The target was a polymerase nucleotidyl transferase domain-containing protein from Pseudomonadota.

Target sequence: MNRTEAINRLKQHADAVKDMGATALYLFGSTARNDARASSDLDLFIDYDPAKRFSLIDLVSIKQFLEENLAMTVDVTTRNSLHPMLRSDIEQSAVRVF

Starting nanobody, numbered sequentially along the chain: EVQLLESGGGEVQPGGSLRLSCAASGFPFEDNPMSWYRQAPGKQREWVSVIYLRRVTAYAESVKGRFTISRDNAKNTLYLQMSSLRAEDTAVYYCAKEEYRGNKEDDYWGQGTLVTVKP

All structures were modelled and all binding effects predicted from them; nothing was measured.

## Mutant 1: positions 104 and 105

The binder's CDR3 received K to N at position 104 and E to S at position 105. K104 had grazed target R53, while E105 had no stable contact. Bearing both substitutions, the binder was predicted to bind about as strongly as its parent, the starting design. Neither new residue engaged the target, suggesting that these charges contributed little, and neither mutation was kept.

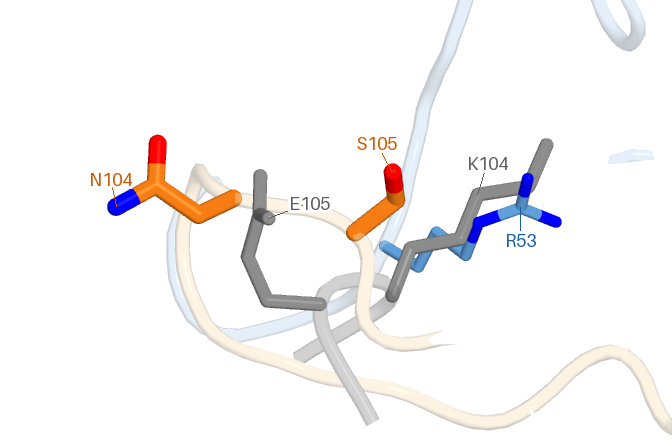
K to N at position 104 and E to S at position 105 near target R53, with the old binder overlaid on the new pose (old side chains gray, new ones orange, target residues blue). Throughout, dashed lines are the polar contacts of just the one model drawn; the text counts only contacts that most of the models share.

## Mutant 2: position 52

The mutation was Y to R at position 52, in CDR2. The tyrosine had rested against target M20 and S61 and hydrogen-bonded to D58 and S61. The predicted hold on the target was neither appreciably tighter nor looser, and Y52 stayed.

Arginine preserved the contacts with target M20 and S61, formed a salt bridge with D58 and hydrogen-bonded to the I57 backbone. Nearby, binder A58 gained contact with target V60, while binder V56 lost target M20. Arginine probably sufficed because, like tyrosine, it combines a long body with a hydrogen-bonding tip.

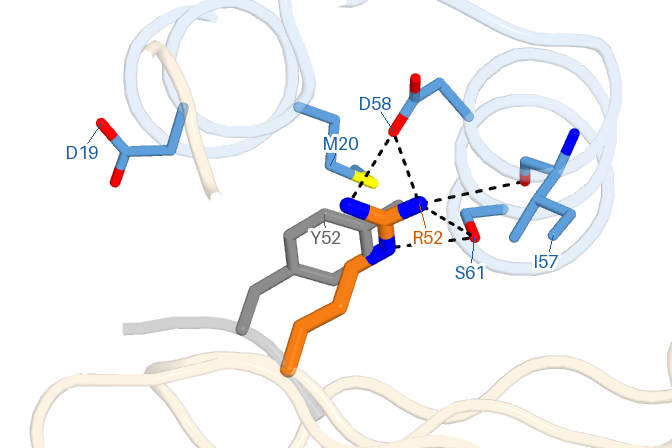
Y to R at position 52, with target D19, M20, I57, D58 and S61.

## Mutant 3: position 54

R to K at position 54 replaced a CDR2 arginine that lay against target D19 and formed a salt bridge with it. Were the binder to take on this mutation, the expected result would be a large loss of binding. The mutant could not be placed reliably on the target and was dropped. R54 was this parent's only salt bridge to D19, and lysine may have lacked the reach or geometry to reproduce it.

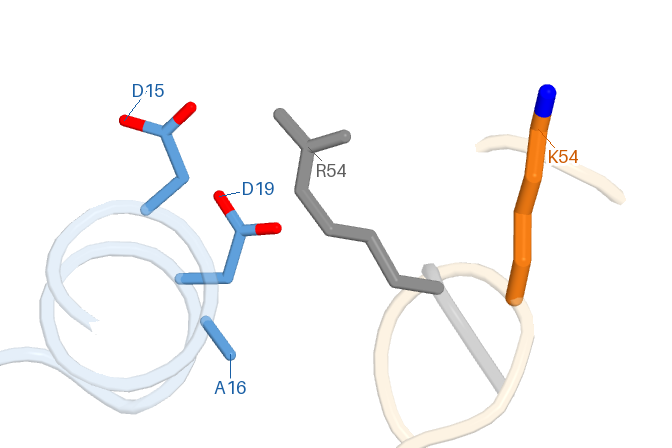
R to K at position 54, overlaid on the parent's pose, with target D15, A16 and D19.

## Mutant 4: position 56

V to M at position 56 lengthened a CDR2 side chain seated against target M20 and F65. Once it was made, the modelled interaction was undermined, so valine was retained. Methionine kept both contacts and also reached target A16 and D19. The wider contact brought no benefit, perhaps because a long, flexible chain fitted this helical surface less well than compact valine.

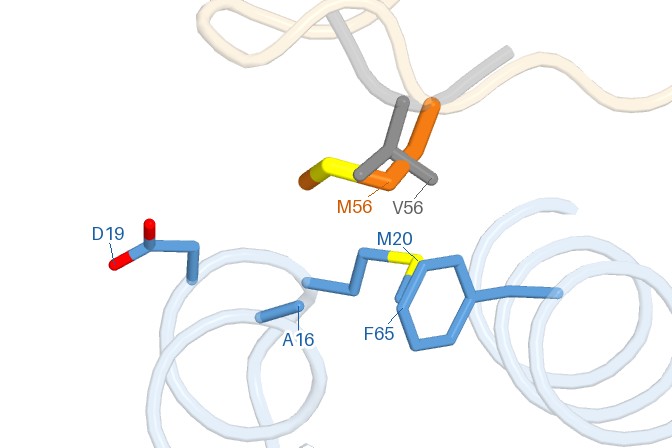
V to M at position 56, with target A16, D19, M20 and F65.

## Mutant 5: position 52

Y to G at position 52 removed the side chain that contacted target M20, D58 and S61. With glycine there, the binder was predicted to bind far less strongly, and the parent stood. No dependable binding arrangement emerged. The likely cause was the loss of packing and hydrogen bonds together, possibly compounded by a more flexible loop.

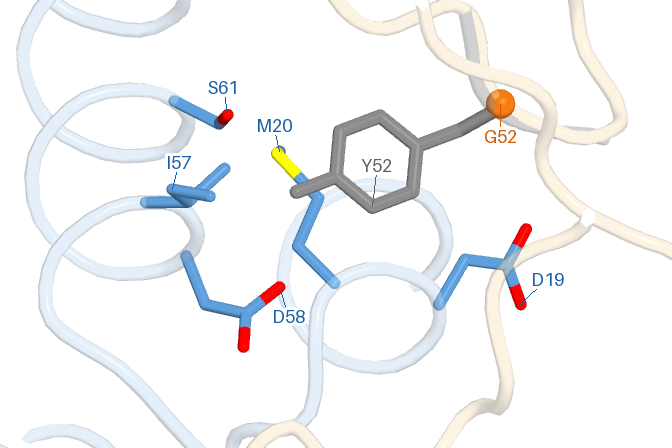
Y to G at position 52, overlaid on the parent's pose, with target M20, D58 and S61.

## Mutant 6: position 102

G to Q at position 102 added a side chain at a CDR3 site that had no lasting target contact. The computed effect on the binder's hold was negligible, and glycine stayed. Glutamine only skimmed target P50, A51, K52 and R53, apparently too lightly to matter.

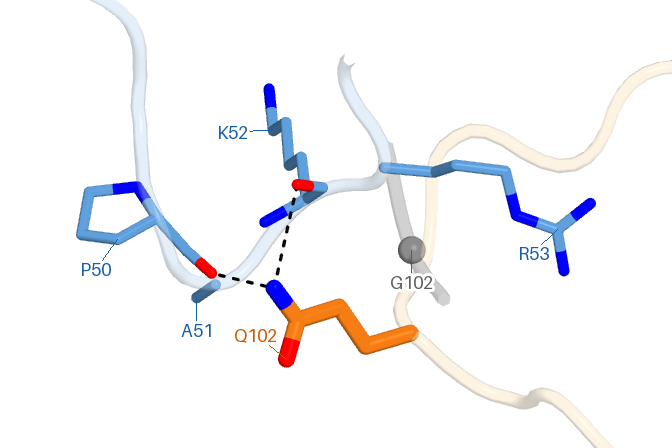
G to Q at position 102, with the old binder overlaid on the new pose beside target P50, A51, K52 and R53.

## Mutant 7: position 104

K to Q at position 104 neutralized the lysine that brushed target R53. If the binder adopted it, essentially no change in binding would be expected. Glutamine made no persistent contact, consistent with a peripheral position, and was not carried forward.

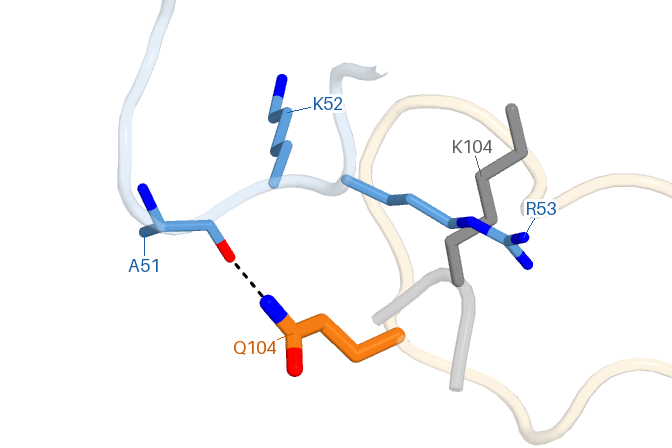
K to Q at position 104, with the old binder overlaid on the new pose beside target A51, K52 and R53.

## Mutant 8: positions 56 and 104

V to L at position 56 was paired with K to Q at position 104. The valine had sat against target M20 and F65, and the lysine at the edge of target R53. With both mutations made, the predicted interaction was severely undermined, and the pair was discarded.

The modelling found no convincing placement. Since the mutation at 104 had been neutral alone, leucine was the likelier cause. It is longer than valine and branches farther from the backbone, which may have crowded the site.

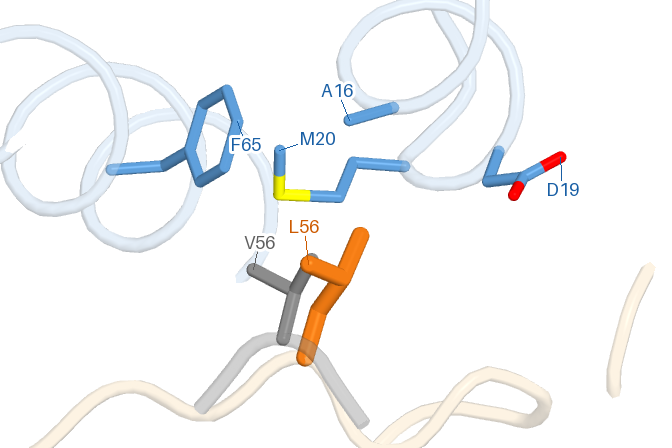
V to L at position 56, with target A16, D19, M20 and F65.

## Mutant 9: positions 53 and 98

This mutant combined L to R at position 53, in CDR2, with E to T at position 98, in CDR3. Neither original residue had touched the target consistently. Bearing these substitutions, the binder was predicted to bind far more strongly, and it became the parent.

Binder R53 lay against target D19 and formed a salt bridge with it, while binder R54 lost its own bridge to that aspartate. T98 settled against the target's R53. The gain could have come from a better-placed partner for D19, from the new CDR3 contact or from both, as the mutations were not tried separately.

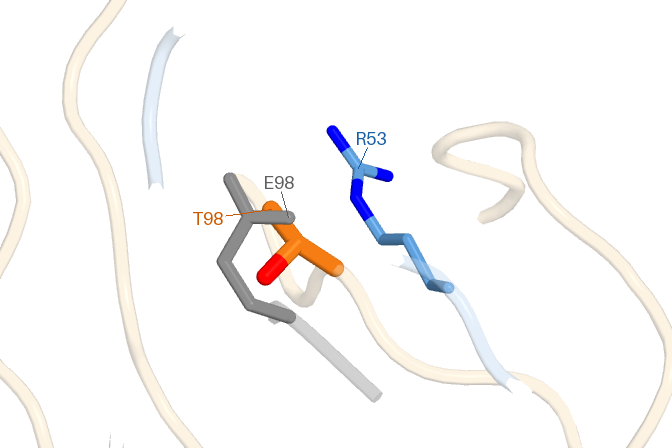
E to T at position 98, with target R53.

## Mutant 10: position 53

R to H at position 53 replaced the binder arginine that now paired with target D19. The predicted hold became looser, and arginine was kept. Histidine still hydrogen-bonded to D19, but the salt bridge and packing were gone. Being shorter and mostly uncharged, it was probably a poorer partner for the carboxylate.

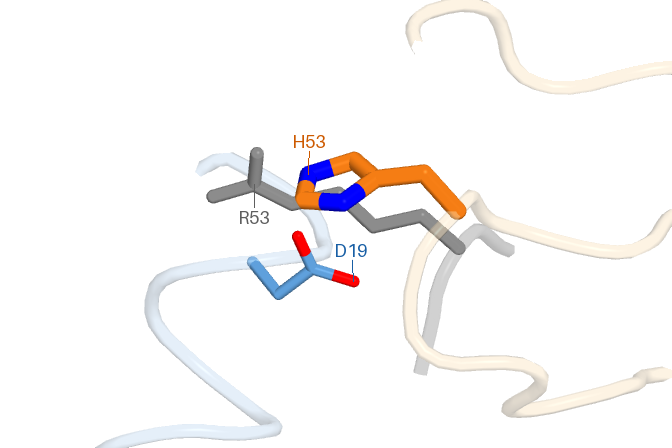
R to H at binder position 53, with target D19.

## Mutant 11: position 52

Y to L at position 52 put an aliphatic side chain where tyrosine had contacted target M20 and hydrogen-bonded to D58 and S61. Were the binder to carry it, a large loss of binding would be expected. The mutant had no trustworthy pose and was set aside. Hydrophobic bulk alone seemed insufficient here.

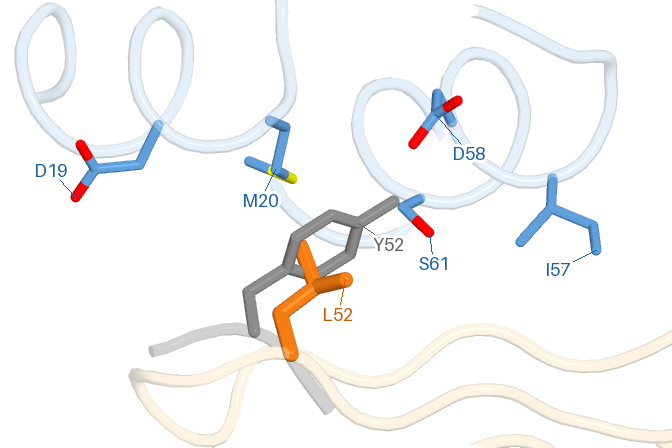
Y to L at position 52, with target M20, D58 and S61.

## Mutant 12: position 52

Y to F at position 52 removed only the hydroxyl, tyrosine's means of hydrogen-bonding to target D58 and S61. Once it was gone, the computed interaction was greatly weakened, so Y52 remained.

The ring still rested on target M20 and S61, but the hydrogen bonds disappeared, as did the contact between binder V50 and target I57. Together with the tolerance for arginine, this suggested that the position needed a polar tip able to reach D58 and S61.

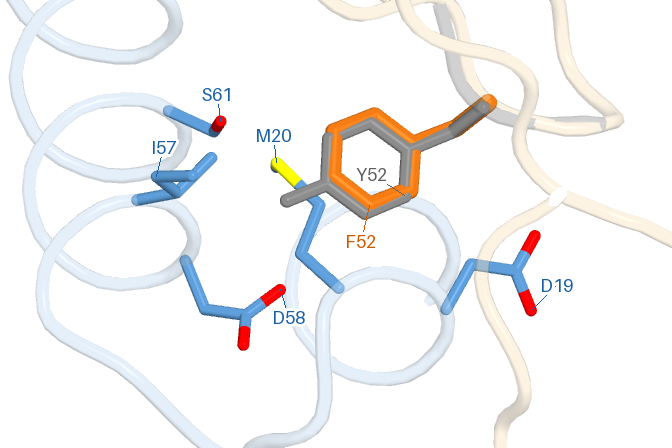
Y to F at position 52, with target M20, I57, D58 and S61.

## Mutant 13: positions 56 and 103

V to I at position 56 came with N to D at position 103, in CDR3. V56 had pressed against target M20 and F65, and N103 had lightly touched target A51 and R53. Carrying both, the binder was predicted to bind less strongly, and neither was kept.

Isoleucine added target A16 to valine's contacts, while aspartate had no regular partner. The result fitted a size limit at position 56, although the new charge at 103 could also have been responsible.

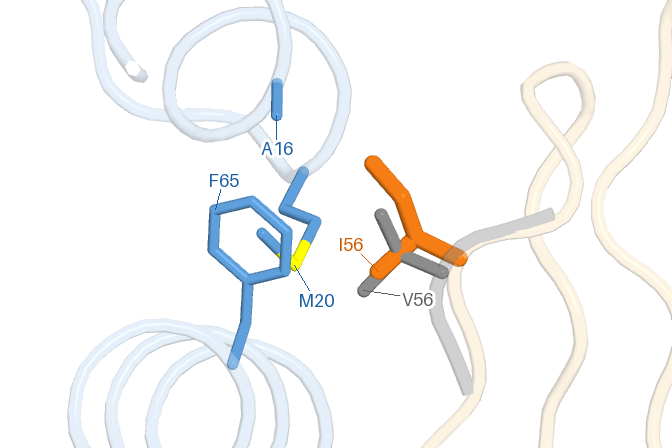
V to I at position 56, with target A16, M20 and F65.

## Mutant 14: position 57

The mutation was T to Q at position 57, a CDR2 site in glancing contact with target Q64. Its modelled effect was a looser hold, and threonine stayed. Glutamine touched Q64 just as faintly, and binder R54 regained its salt bridge with target D19. These contacts did not explain the loss.

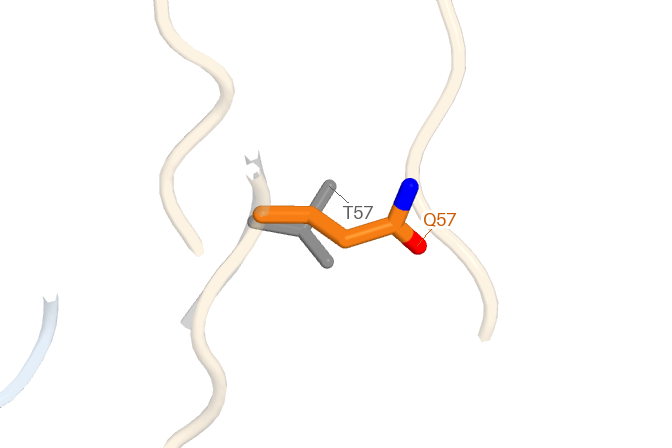
T to Q at position 57, with no target residue near enough to draw.

## Mutant 15: position 29

F to V at position 29 shrank a CDR1 residue that had no sustained contact with the target. In a binder taking it on, the predicted result was improved binding, and this mutant became the parent. Valine did not engage the target either, and binder V50 lost its contact with target I57. The contacts left the gain unexplained, though an indirect effect on loop shape was possible.

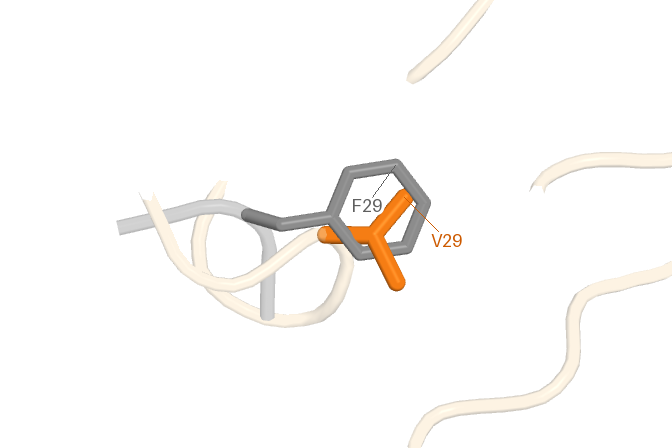
F to V at position 29, with no target residue close enough to show.

## Mutant 16: position 104

K to S at position 104 shortened the side chain that grazed target R53. After this mutation, the predicted interaction remained much as in the parent, which was retained. Serine also grazed R53, while binder Y100 lost a hydrogen bond to the target D19 backbone. Position 104 again appeared indifferent to which polar residue it held.

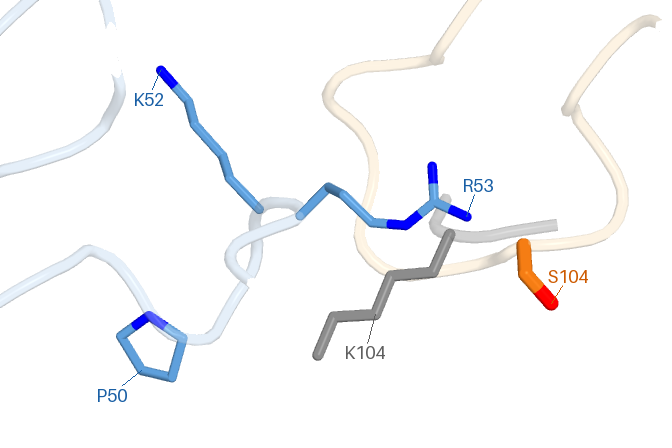
K to S at position 104, with target P50, K52 and R53.

## Mutant 17: position 54

R to L at position 54 replaced an arginine that, in this parent, leaned on target D15 and D19 without a salt bridge. Bearing leucine, the binder was predicted to bind more strongly, and the mutation was carried forward.

Leucine kept both contacts, and its backbone hydrogen-bonded to D19. With binder R53 supplying the salt bridge, position 54 probably no longer needed a charge and could serve for packing instead. The damaging lysine mutation had been made when the bridge still depended on R54.

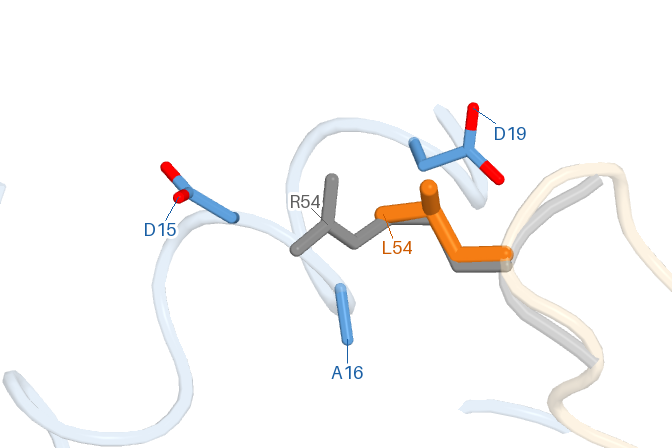
R to L at position 54, with target D15, A16 and D19.

## Mutant 18: position 100

Y to H at position 100 altered a CDR3 residue that hydrogen-bonded to the target D19 backbone. The computed hold was about as tight as before, and tyrosine stayed. Histidine instead lay against target R53 and hydrogen-bonded to its backbone, apparently an even exchange.

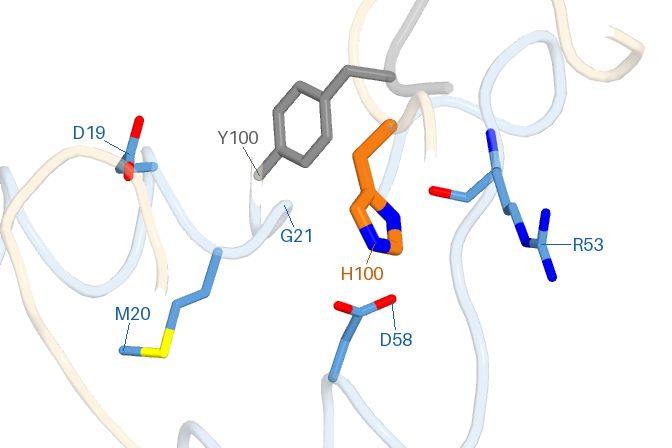
Y to H at position 100, with target D19, M20, G21, R53 and D58.

## Mutant 19: position 58

A to L at position 58 enlarged a CDR2 residue tucked against target S61. Were the binder to adopt it, the predicted result would be a large loss of binding, so alanine was retained.

Leucine contacted target V60, S61 and Q64, and binder L54 gained target A16. However, binder W47 lost target V60, and target Q64 lost both its hydrogen bond to the binder's Y59 backbone and its contact with binder K64. The larger side chain probably wedged this part of the binder away from the helix.

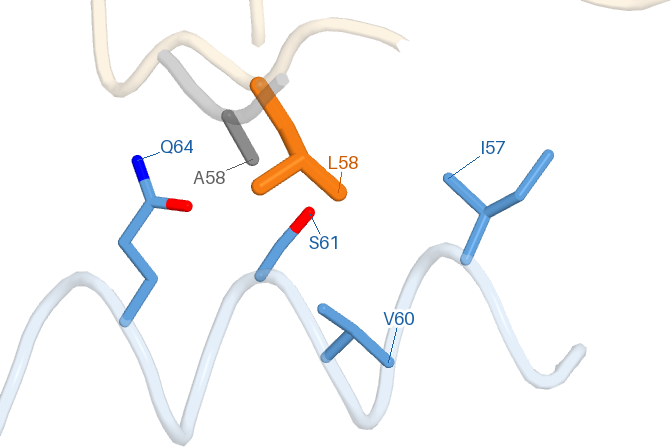
A to L at position 58, with target I57, V60, S61 and Q64.

## The resulting design

Mutant 17 was the best overall, with far better predicted binding than the start and a confidently modelled interface. It carried F to V at position 29, L to R at position 53, R to L at position 54 and E to T at position 98.

Final sequence: EVQLLESGGGEVQPGGSLRLSCAASGFPVEDNPMSWYRQAPGKQREWVSVIYRLRVTAYAESVKGRFTISRDNAKNTLYLQMSSLRAEDTAVYYCAKTEYRGNKEDDYWGQGTLVTVKP

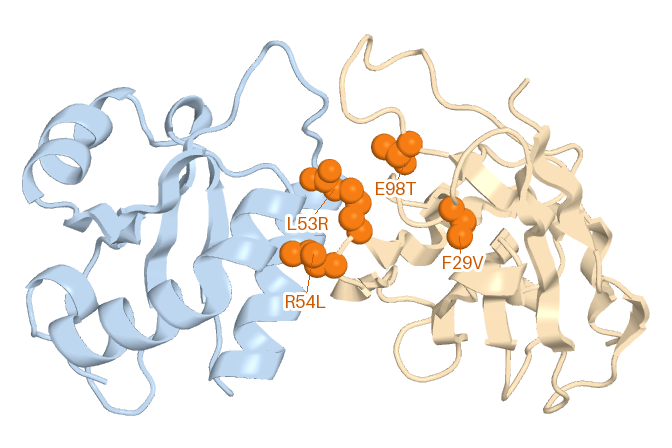
The whole final complex, with the target pale blue, the binder pale orange and the side chains that differ from the start as orange spheres.

## What the predictions favored

CDR2 carried most of the modelled interface, against the target's helices. At binder position 52, the predictions favored a long side chain that could both rest on target M20 and hydrogen-bond to D58 and S61, as tyrosine and arginine did. They favored arginine at 53 to pair with target D19 and, with that bridge present, leucine at 54. Small hydrophobic residues fared best at 56 and 58: valine against target M20 and F65, and alanine against target S61.

Around this core, framework W47 covered target I57 and V60, while binder Y59 and K64 met target Q64. In CDR3, T98 lay against target R53 and D107 formed a salt bridge with it. None of these supporting residues was varied alone. Binder V29 and T57 were preferred for unclear reasons, and positions 100, 102, 104 and 105 tolerated the mutations tried.

The predictions argued against removing the polar tip at 52, replacing whichever arginine held the salt bridge to target D19, or enlarging 56 or 58, even when the larger side chain touched more of the target.